Biochemist: The target is a putative pre-16S rRNA nuclease from Planctomycetota.

Its sequence is: MSAESPFDPPPGTPGSAAPGSAGDIPAAGRLLGIDYGTKRLGFAISTPEQSIASPLENYTRRGPKQDAEALRRVATEYRIVGLIVGLPLHMGGEEGVKAGESRRFAAWAAGILNCPVALQDERCTTAVAEDILRDAGVPRSKWKQRLDKLAAQILLQSFLDSRSRDASSAAE

The starting minibinder is: QKPKEIEVKLGDAKVYVRPDGDDGRVRVILVDPNDDPFLVRIPKSELTKEKLIKIFEKVLKAKQ

Folding the sequences together gives this model.
Amino acid sequence: MSAESPFDPPPGTPGSAAPGSAGDIPAAGRLLGIDYGTKRLGFAISTPEQSIASPLENYTRRGPKQDAEALRRVATEYRIVGLIVGLPLHMGGEEGVKAGESRRFAAWAAGILNCPVALQDERCTTAVAEDILRDAGVPRSKWKQRLDKLAAQILLQSFLDSRSRDASSAAE
Amino acid sequence: QKPKEIEVKLGDAKVYVRPDGDDGRVRVILVDPNDDPFLVRIPKSELTKEKLIKIFEKVLKAKQ
């Protein structure tokens, strides 16, 4: 029996995300962005009008029960109305094992929070995060404590930006 | 090449700017007082001190 992460819930866990998730995300209210990892999660949060994402916290995974409590804590504190989870793709756009893990995590998290979820392409997110830390002059010794939540911020901001561009195109 | 630093006196906040693609947007890296950098992409025409102050104020409120 293989498990992708010792902290992921088993396959078939209730809380599957609904199809067409991007269209189901409310246009207003705070969104939670998650940089999914097997050992750690990065959290980011949006403004209520969904114009700006900011890094929130790094969370070290401890198992399904504790991870669910961490998600509920953040969702309650910030009144989250939707969840955006990074989808790790190979650079050519194809999905691998990590994409499947992320999809299962997203479905589970959406069920825990009882809110809509969407997946966000996160190719190049780590490279952009490292560029940001380098540009801001952050010593490399401090990158570990900033990378996960910054990656979450980047993917969440990308979701907000793409939604804004789609709205502008539709108004044409 | 290093991004241009724009010093905005919003407490200890710092702002760095560099081009981001060719669609008329700029990458703005904001560093809050707790030393958490974050990225926004805005139109070049919106790159003003007043707009940057409003962006940073929204981010601070979001964490409170």
């Amino acid at each position: 029996m293989s498990a992708e992460s010792p902290f992921d819930p088993p396959p078939g866990t209730p809380g599957s995300a609904a199809p067409g998730s991007a269209g189901d995300i409310p246009a207003a209210g705070r969104l939670l962005g998650i940089d999914y990892g097997t050992k750690r999660l990065g959290f980011a949060i949006s403004t209520p009008e969904q114009s700006i994402a900011s890094p929130l916290e790094n969370y070290t995974r401890r198992g399904p029960k504790q991870d669910a409590e961490a998600l509920r804590r953040v969702a309650t504190e910030y009144r989250i109305v939707g969840l955006i989870v990074g989808l790790p793709l190979h650079m050519g756009g194809e999905e691998g094992v990590k994409a499947g893990e992320s999809r299962r995590f997203a479905a589970w998290a959406a069920g825990i929070l009882n809110c809509p979820v969407a997946l966000q392409d996160e190719r190049c997110t780590t490279a952009v995060a490292e560029d940001i830390l380098r540009d801001a002059g952050v010593p490399r010794s401090k990158w570990k404590q900033r990378l996960d939540k910054l990656a979450a911020q980047i993917l969440l901001q990308s979701f907000l930006d793409s939604r804004s561009r789609d709205a502008s195109s539709a108004a044409e | 090449q290093k991004p241009k630093e724009i010093e905005v006196k919003l407490g200890d906040a710092k702002v760095y700017v560099r081009p981001d693609g060719d669609d008329g947007r700029v990458r703005v890296i904001l560093v809050d007082p707790n030393d958490d950098p974050f990225l926004v992409r805005i139109p070049k025409s919106e790159l003003t001190k007043e707009k940057l102050i409003k962006i940073f104020e929204k981010v601070l409120k979001a964490k409170q």

Structural biologist: Every structure and binding effect we discuss is a prediction, and none has been measured.

Biochemist: What does K63R, in the binder's helix, do?

Structural biologist: It ranks lower than the starting design. Arginine keeps the lysine's hydrogen bond to the backbone of target Pro55 and adds contacts with target Leu56 and Tyr78. However, binder Ile29 loses contact with target Asp135, which may offset those gains.

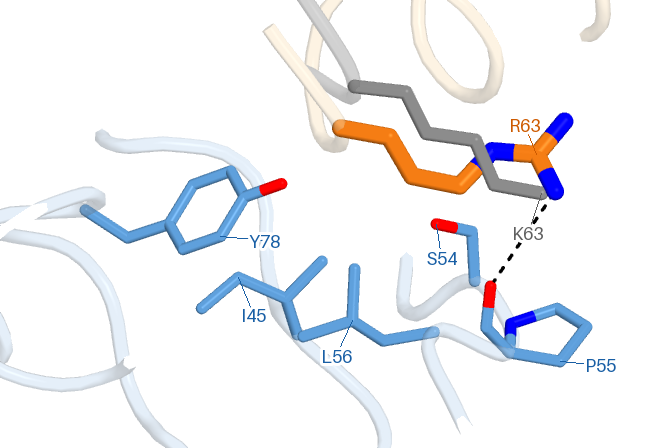
K63R with target Pro55, Leu56 and Tyr78, showing the old side chain in gray, the new in orange and target residues in blue. Only one of the repeated predictions is pictured each time, with dashes for its possible hydrogen bonds; the text counts only contacts that most of the models share.

Biochemist: And L47V, in a binder loop?

Structural biologist: That is computed to be strongly unfavorable. Leu47 has no stable contact with the target, yet the valine variant cannot be placed reliably. The contacts don't explain this.

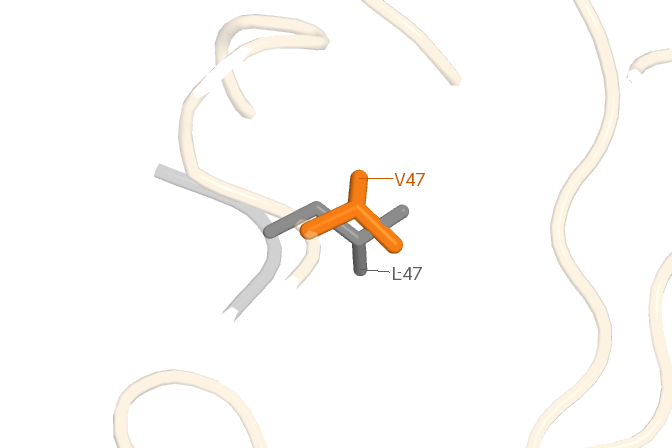
L47V, with no target residue near enough to draw.

Biochemist: What about the loop pair D35P/D36L?

Structural biologist: It ranks far lower. In the parent sequence, the Asp35 backbone hydrogen-bonds to target Arg146, and Asp36 forms a salt bridge with target Lys149. The variant's binding mode is uncertain. Losing charge beside these basic residues could matter, as could proline's backbone constraint.

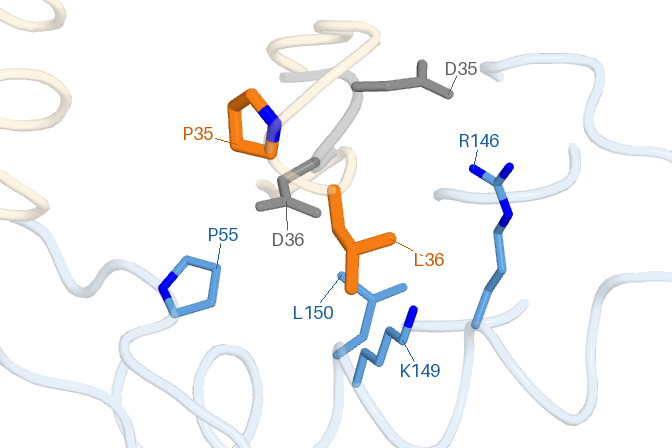
D35P/D36L near target Arg146 and Lys149.

Biochemist: How does A62Y fare in the helix?

Structural biologist: This mutation ranks lower. Alanine only grazes the target, whereas tyrosine rests against target Arg30, Thr47 and Pro48. Binder Lys63 loses its hydrogen bond to target Pro55, so accommodating the ring may shift the helix end.

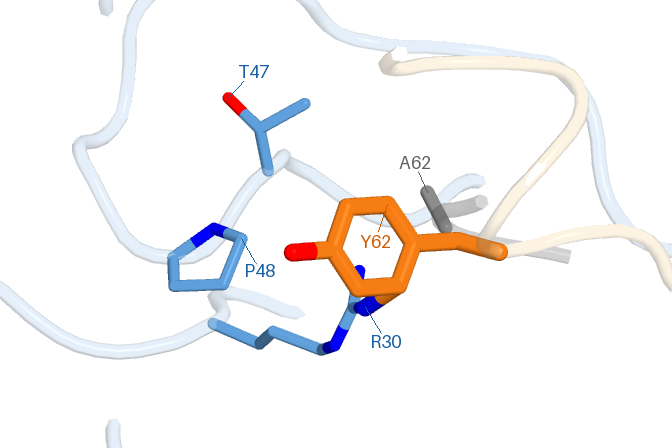
A62Y beside target Arg30, Thr47 and Pro48.

Biochemist: And P37K/F38D, where the loop enters the binder's fourth strand?

Structural biologist: The pair is computed to be very unfavorable. Binder Pro37 originally lies against target Ile132 and Leu133, and Phe38 against target Pro55 and Gln153. No dependable placement emerges afterward. Charges probably suit these largely nonpolar contacts poorly, though neither mutation can be blamed alone.

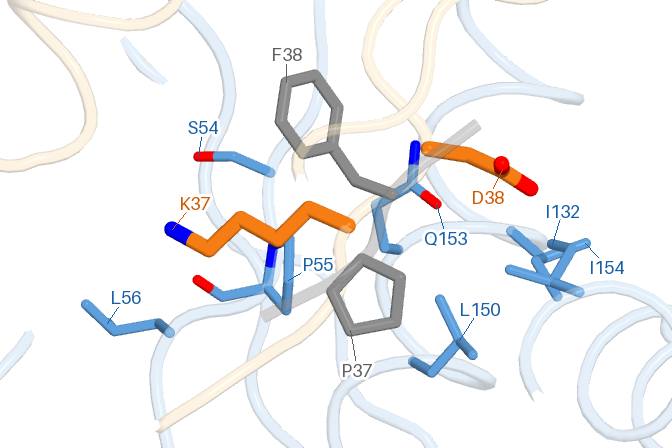
P37K/F38D laid onto the earlier design's pose, with target Pro55, Ile132 and Gln153.

Biochemist: What happens with Y16K/R41H, on the second and fourth strands?

Structural biologist: It ranks lower. Lys16 trades tyrosine's contact with target Ala136 for a hydrogen bond to the backbone of target Asp135. His41 makes a hydrogen bond to target Asp161 where arginine made a salt bridge. Binder Pro3 and Val59 also lose packing, so the cost may be distributed.

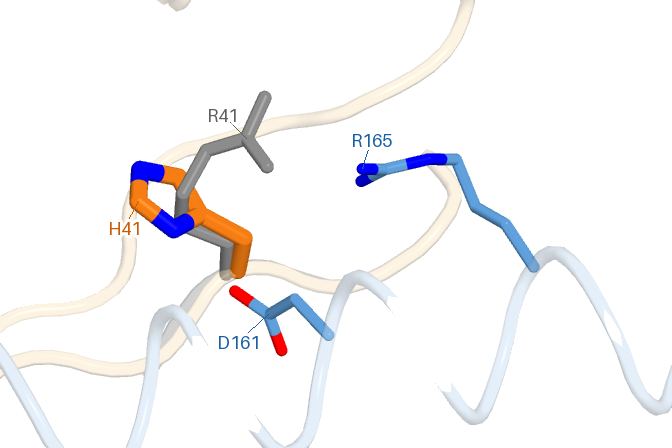
R41H with target Asp161 and Arg165.

Biochemist: How about D35Y/D36E in the loop?

Structural biologist: That step ranks much lower. The aspartates engage target Arg146 and Lys149, but the variant's position is too uncertain to assign contacts. Glutamate preserves the charge at 36, so its extra length, the tyrosine, or both may be responsible.

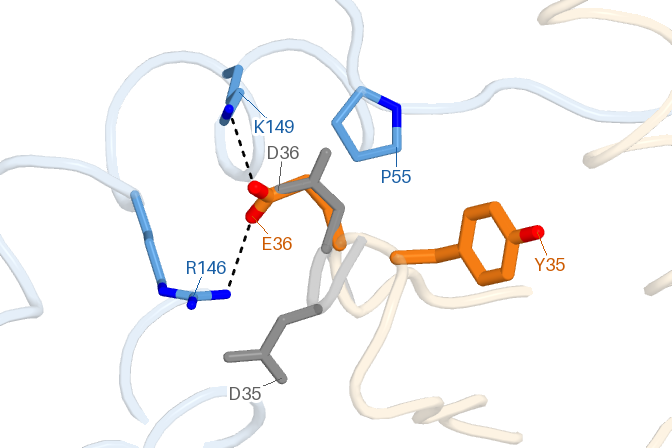
D35Y/D36E near target Pro55, Arg146 and Lys149.

Biochemist: And the strand mutations Y16E/L39S?

Structural biologist: Together they are computed to be strongly unfavorable. Binder Tyr16 normally touches target Ala136, while Leu39 meets target Ile132 and hydrogen-bonds through its backbone to target Gln153. The variant has no reliable placement, and the two effects cannot be separated here.

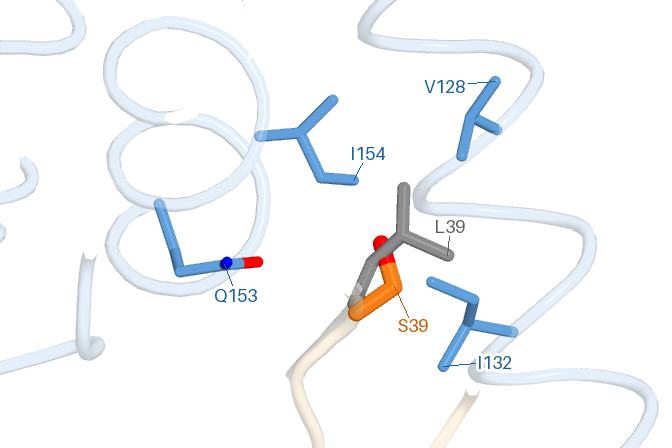
L39S among target Val128, Ile132 and Gln153.

Biochemist: What does P3K do, near the binder's N terminus?

Structural biologist: It ranks lower. Proline sits against target Asp135, while lysine finds no lasting partner, despite its complementary charge. Binder Tyr16 also loses contact with target Ala136.

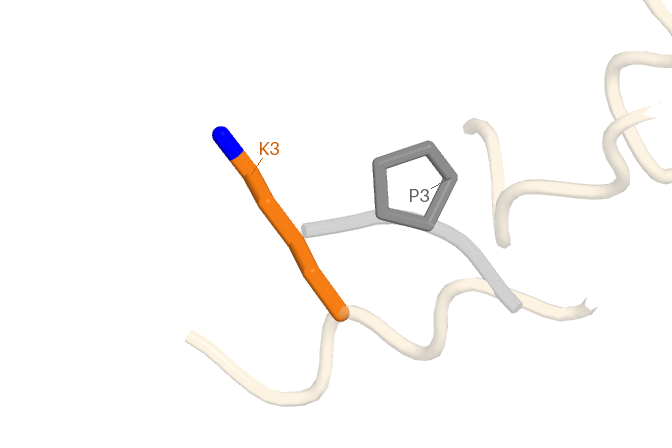
P3K with the old binder laid onto the new pose and no target residue close enough to draw.

Biochemist: What about F38L on its own?

Structural biologist: Leucine ranks far lower. Phenylalanine's packing against target Pro55 and Gln153 gives way to an uncertain binding mode. Hydrophobicity alone seems insufficient, which suggests that the ring's size or flat shape matters.

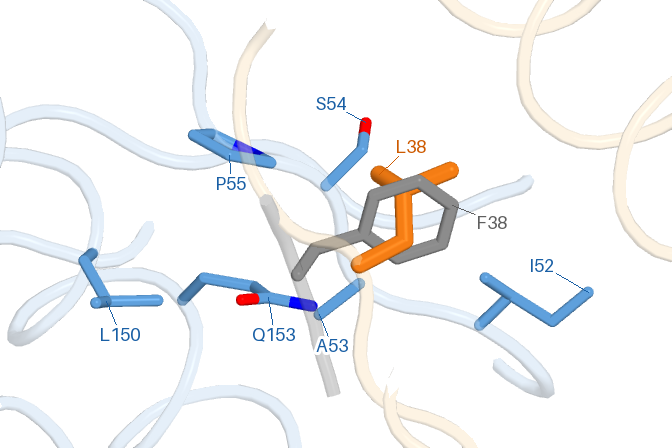
F38L with target Pro55, Leu150 and Gln153.

Biochemist: And D35T/K58R, in the loop and helix?

Structural biologist: This is computed to be unfavorable. Arg58 preserves lysine's salt bridge with target Glu49 and packing against target Ile52. Thr35 only brushes target Arg146, losing the backbone hydrogen bond. That loss is a plausible cause, but it isn't isolated.

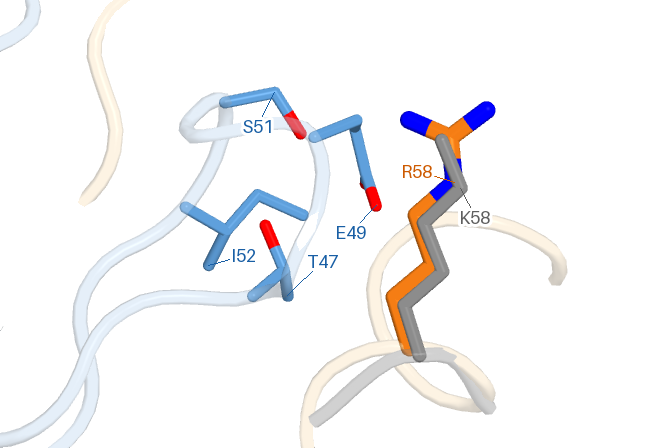
K58R beside target Glu49 and Ile52.

Biochemist: How does D36H/A62L compare with the parent sequence?

Structural biologist: It ranks lower. His36 touches target Arg146 and Lys149 but lacks aspartate's salt bridge. Leu62 reaches target Ile45, which alanine doesn't, and its backbone bonds to target Tyr78. Binder Asp23 also gains a salt bridge with target Arg165, so added contacts need not improve a design.

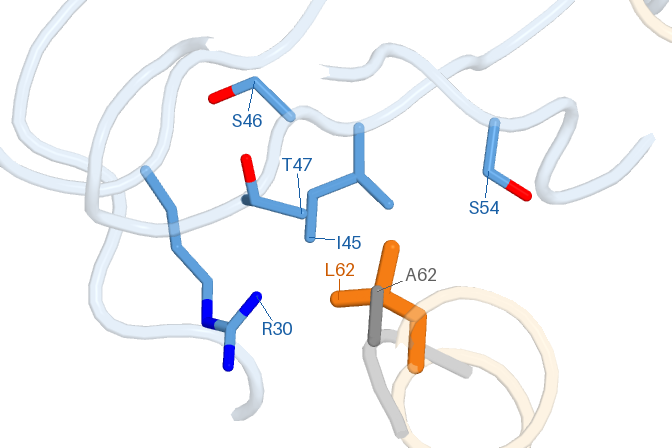
A62L near target Arg30, Ile45 and Thr47.

Biochemist: What about I29N/R41W, on the third and fourth strands?

Structural biologist: The pair is computed to be unfavorable, leaving the starting design as the parent sequence. There, Ile29 lies against target Ile132 and Asp135, and Arg41 pairs with target Asp161. The variant cannot be positioned with confidence; losing either nonpolar packing or charge could contribute.

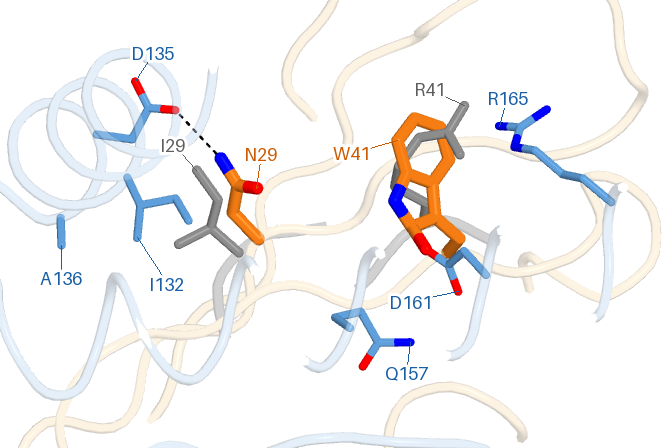
I29N/R41W with target Ile132, Asp135 and Asp161.

Biochemist: And V59G, in the helix?

Structural biologist: It ranks higher and is carried into the parent sequence. Valine's packing against target Ser54 becomes a backbone hydrogen bond from glycine. Glycine usually destabilizes helices, but here it may allow a closer approach. Binder Lys61 gains a backbone bond to target Arg30, while binder Val31 and Asp36 meet target Ala136 and Pro55, respectively. In exchange, binder Pro3 and Tyr16 lose packing, and Lys63 loses its hydrogen bond.

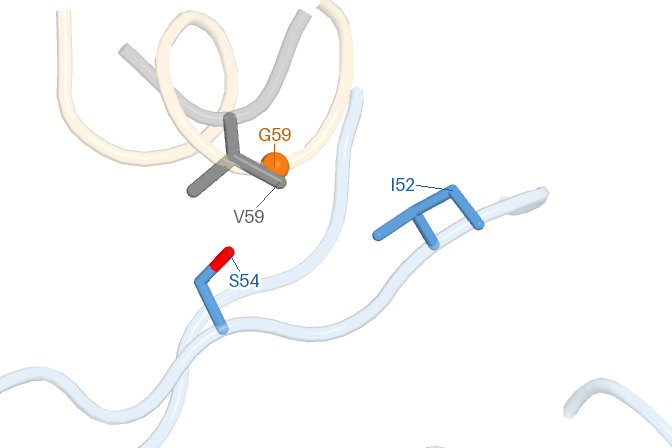
V59G beside target Ile52 and Ser54.

Biochemist: What does Y16F/L39S do on that background?

Structural biologist: It is computed to be favorable, and both mutations join the parent sequence. Phe16, like the tyrosine, only skims target Asp135 and Ala136. Ser39 retains leucine's contact with target Ile132 and backbone bond to target Gln153. Binder Val40 gains contact with target Gln157, while binder Pro37 leaves target Ile132. The contacts offer no clear cause. Serine is evidently tolerated here, so the Y16E/L39S result may reflect the glutamate or the earlier background.

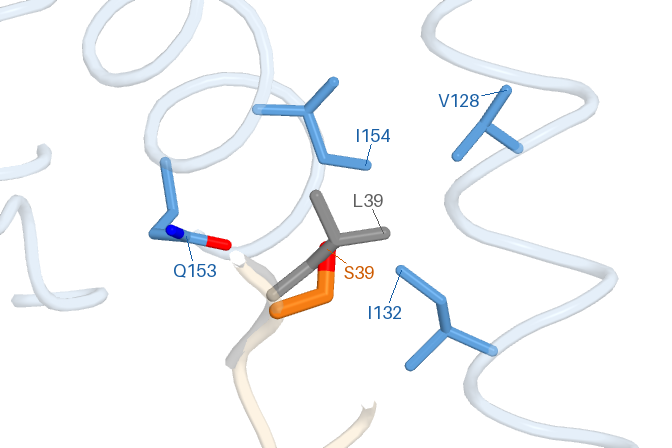
L39S with target Ile132, Gln153 and Ile154.

Biochemist: How does D36E fare alone?

Structural biologist: It ranks lower. Both acids touch target Pro55 and form salt bridges with target Arg146 and Lys149, and binder Arg18 even gains one with target Asp131. The contacts don't account for the drop, though glutamate's greater flexibility might.

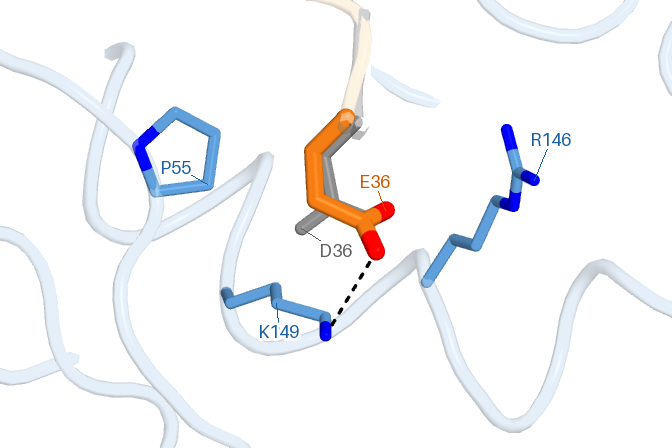
D36E with target Pro55, Arg146 and Lys149.

Biochemist: And L47V in the current parent sequence?

Structural biologist: The ranking is essentially unchanged, so leucine stays. Neither side chain contacts the target consistently. Binder Arg18 gains a salt bridge with target Asp131, while binder Lys58 loses its bridge with target Glu49. Given the earlier large penalty, this mutation's effect appears to depend on the background.

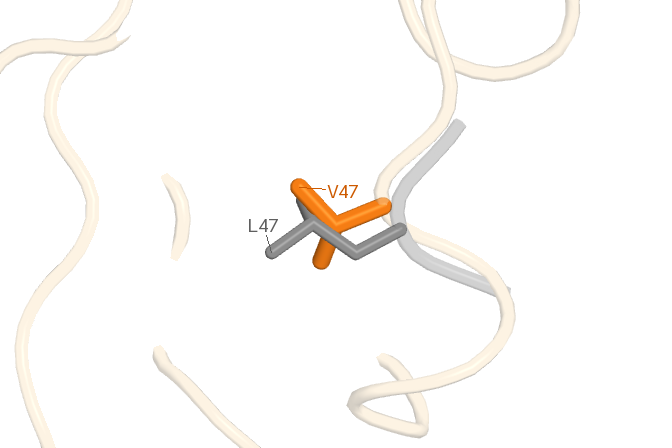
L47V, with no target residue within drawing range.

Biochemist: What about V40H, on the fourth strand?

Structural biologist: That step ranks far lower. Valine touches target Gln157; histidine keeps that contact, adds a hydrogen bond to it and reaches target Ile52. However, binder Lys61 loses its backbone bond to target Arg30. The larger, more polar ring may disturb how the helix sits.

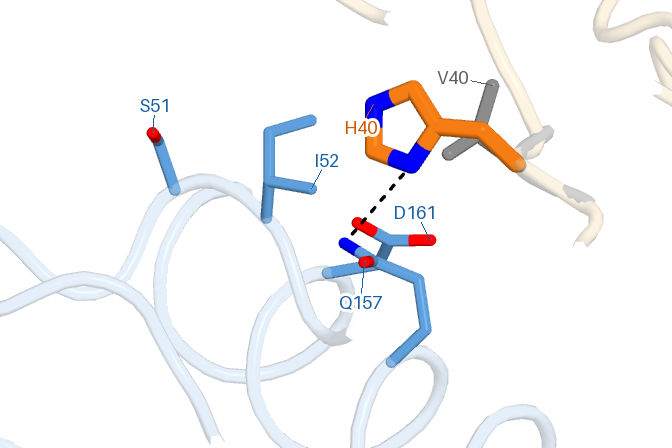
V40H near target Ile52 and Gln157.

Biochemist: Which design is best overall?

Structural biologist: Y16F/L39S/V59G, which ranks far higher than the start and has a confidently predicted interface.

Its sequence is: QKPKEIEVKLGDAKVFVRPDGDDGRVRVILVDPNDDPFSVRIPKSELTKEKLIKIFEKGLKAKQ

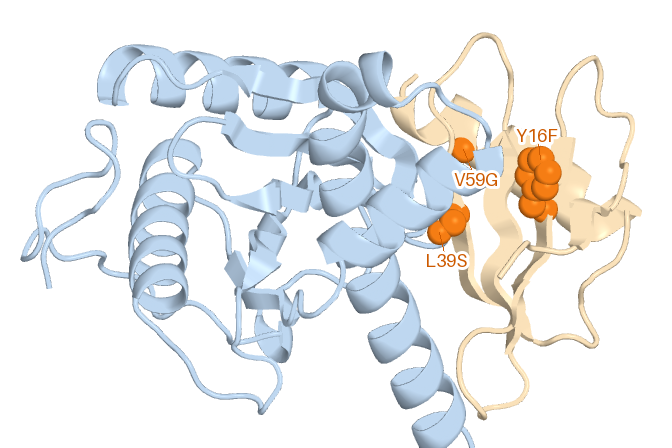
The whole final complex, with the target pale blue, the binder pale orange and side chains that differ from the start as orange spheres.

Biochemist: So what does this target want from a binder?

Structural biologist: The predictions favor a fourth strand with an aromatic Phe38 against target Pro55 and Gln153, a backbone hydrogen bond from position 39, where serine suffices, and a compact Val40. Nonpolar binder Ile29 and Val31 cover the target helix around Ile132 and Ala136.

Around that center, they favor a short acid at binder 36 facing target Arg146 and Lys149, with binder Asp35 retained beside it. Basic residues at binder 18 and 58 pair with target Asp135 and Glu49, respectively. In the binder's helix, small Gly59 and Ala62 make backbone bonds to target Ser54 and Arg30. The value of binder Arg41 is less clear, since it ends up near the like charge of target Arg165.

The predictions disfavor leucine at binder 38, glutamate at 36, histidine at 40, tyrosine at 62, lysine at 3 and arginine at 63, even though several of these add contacts.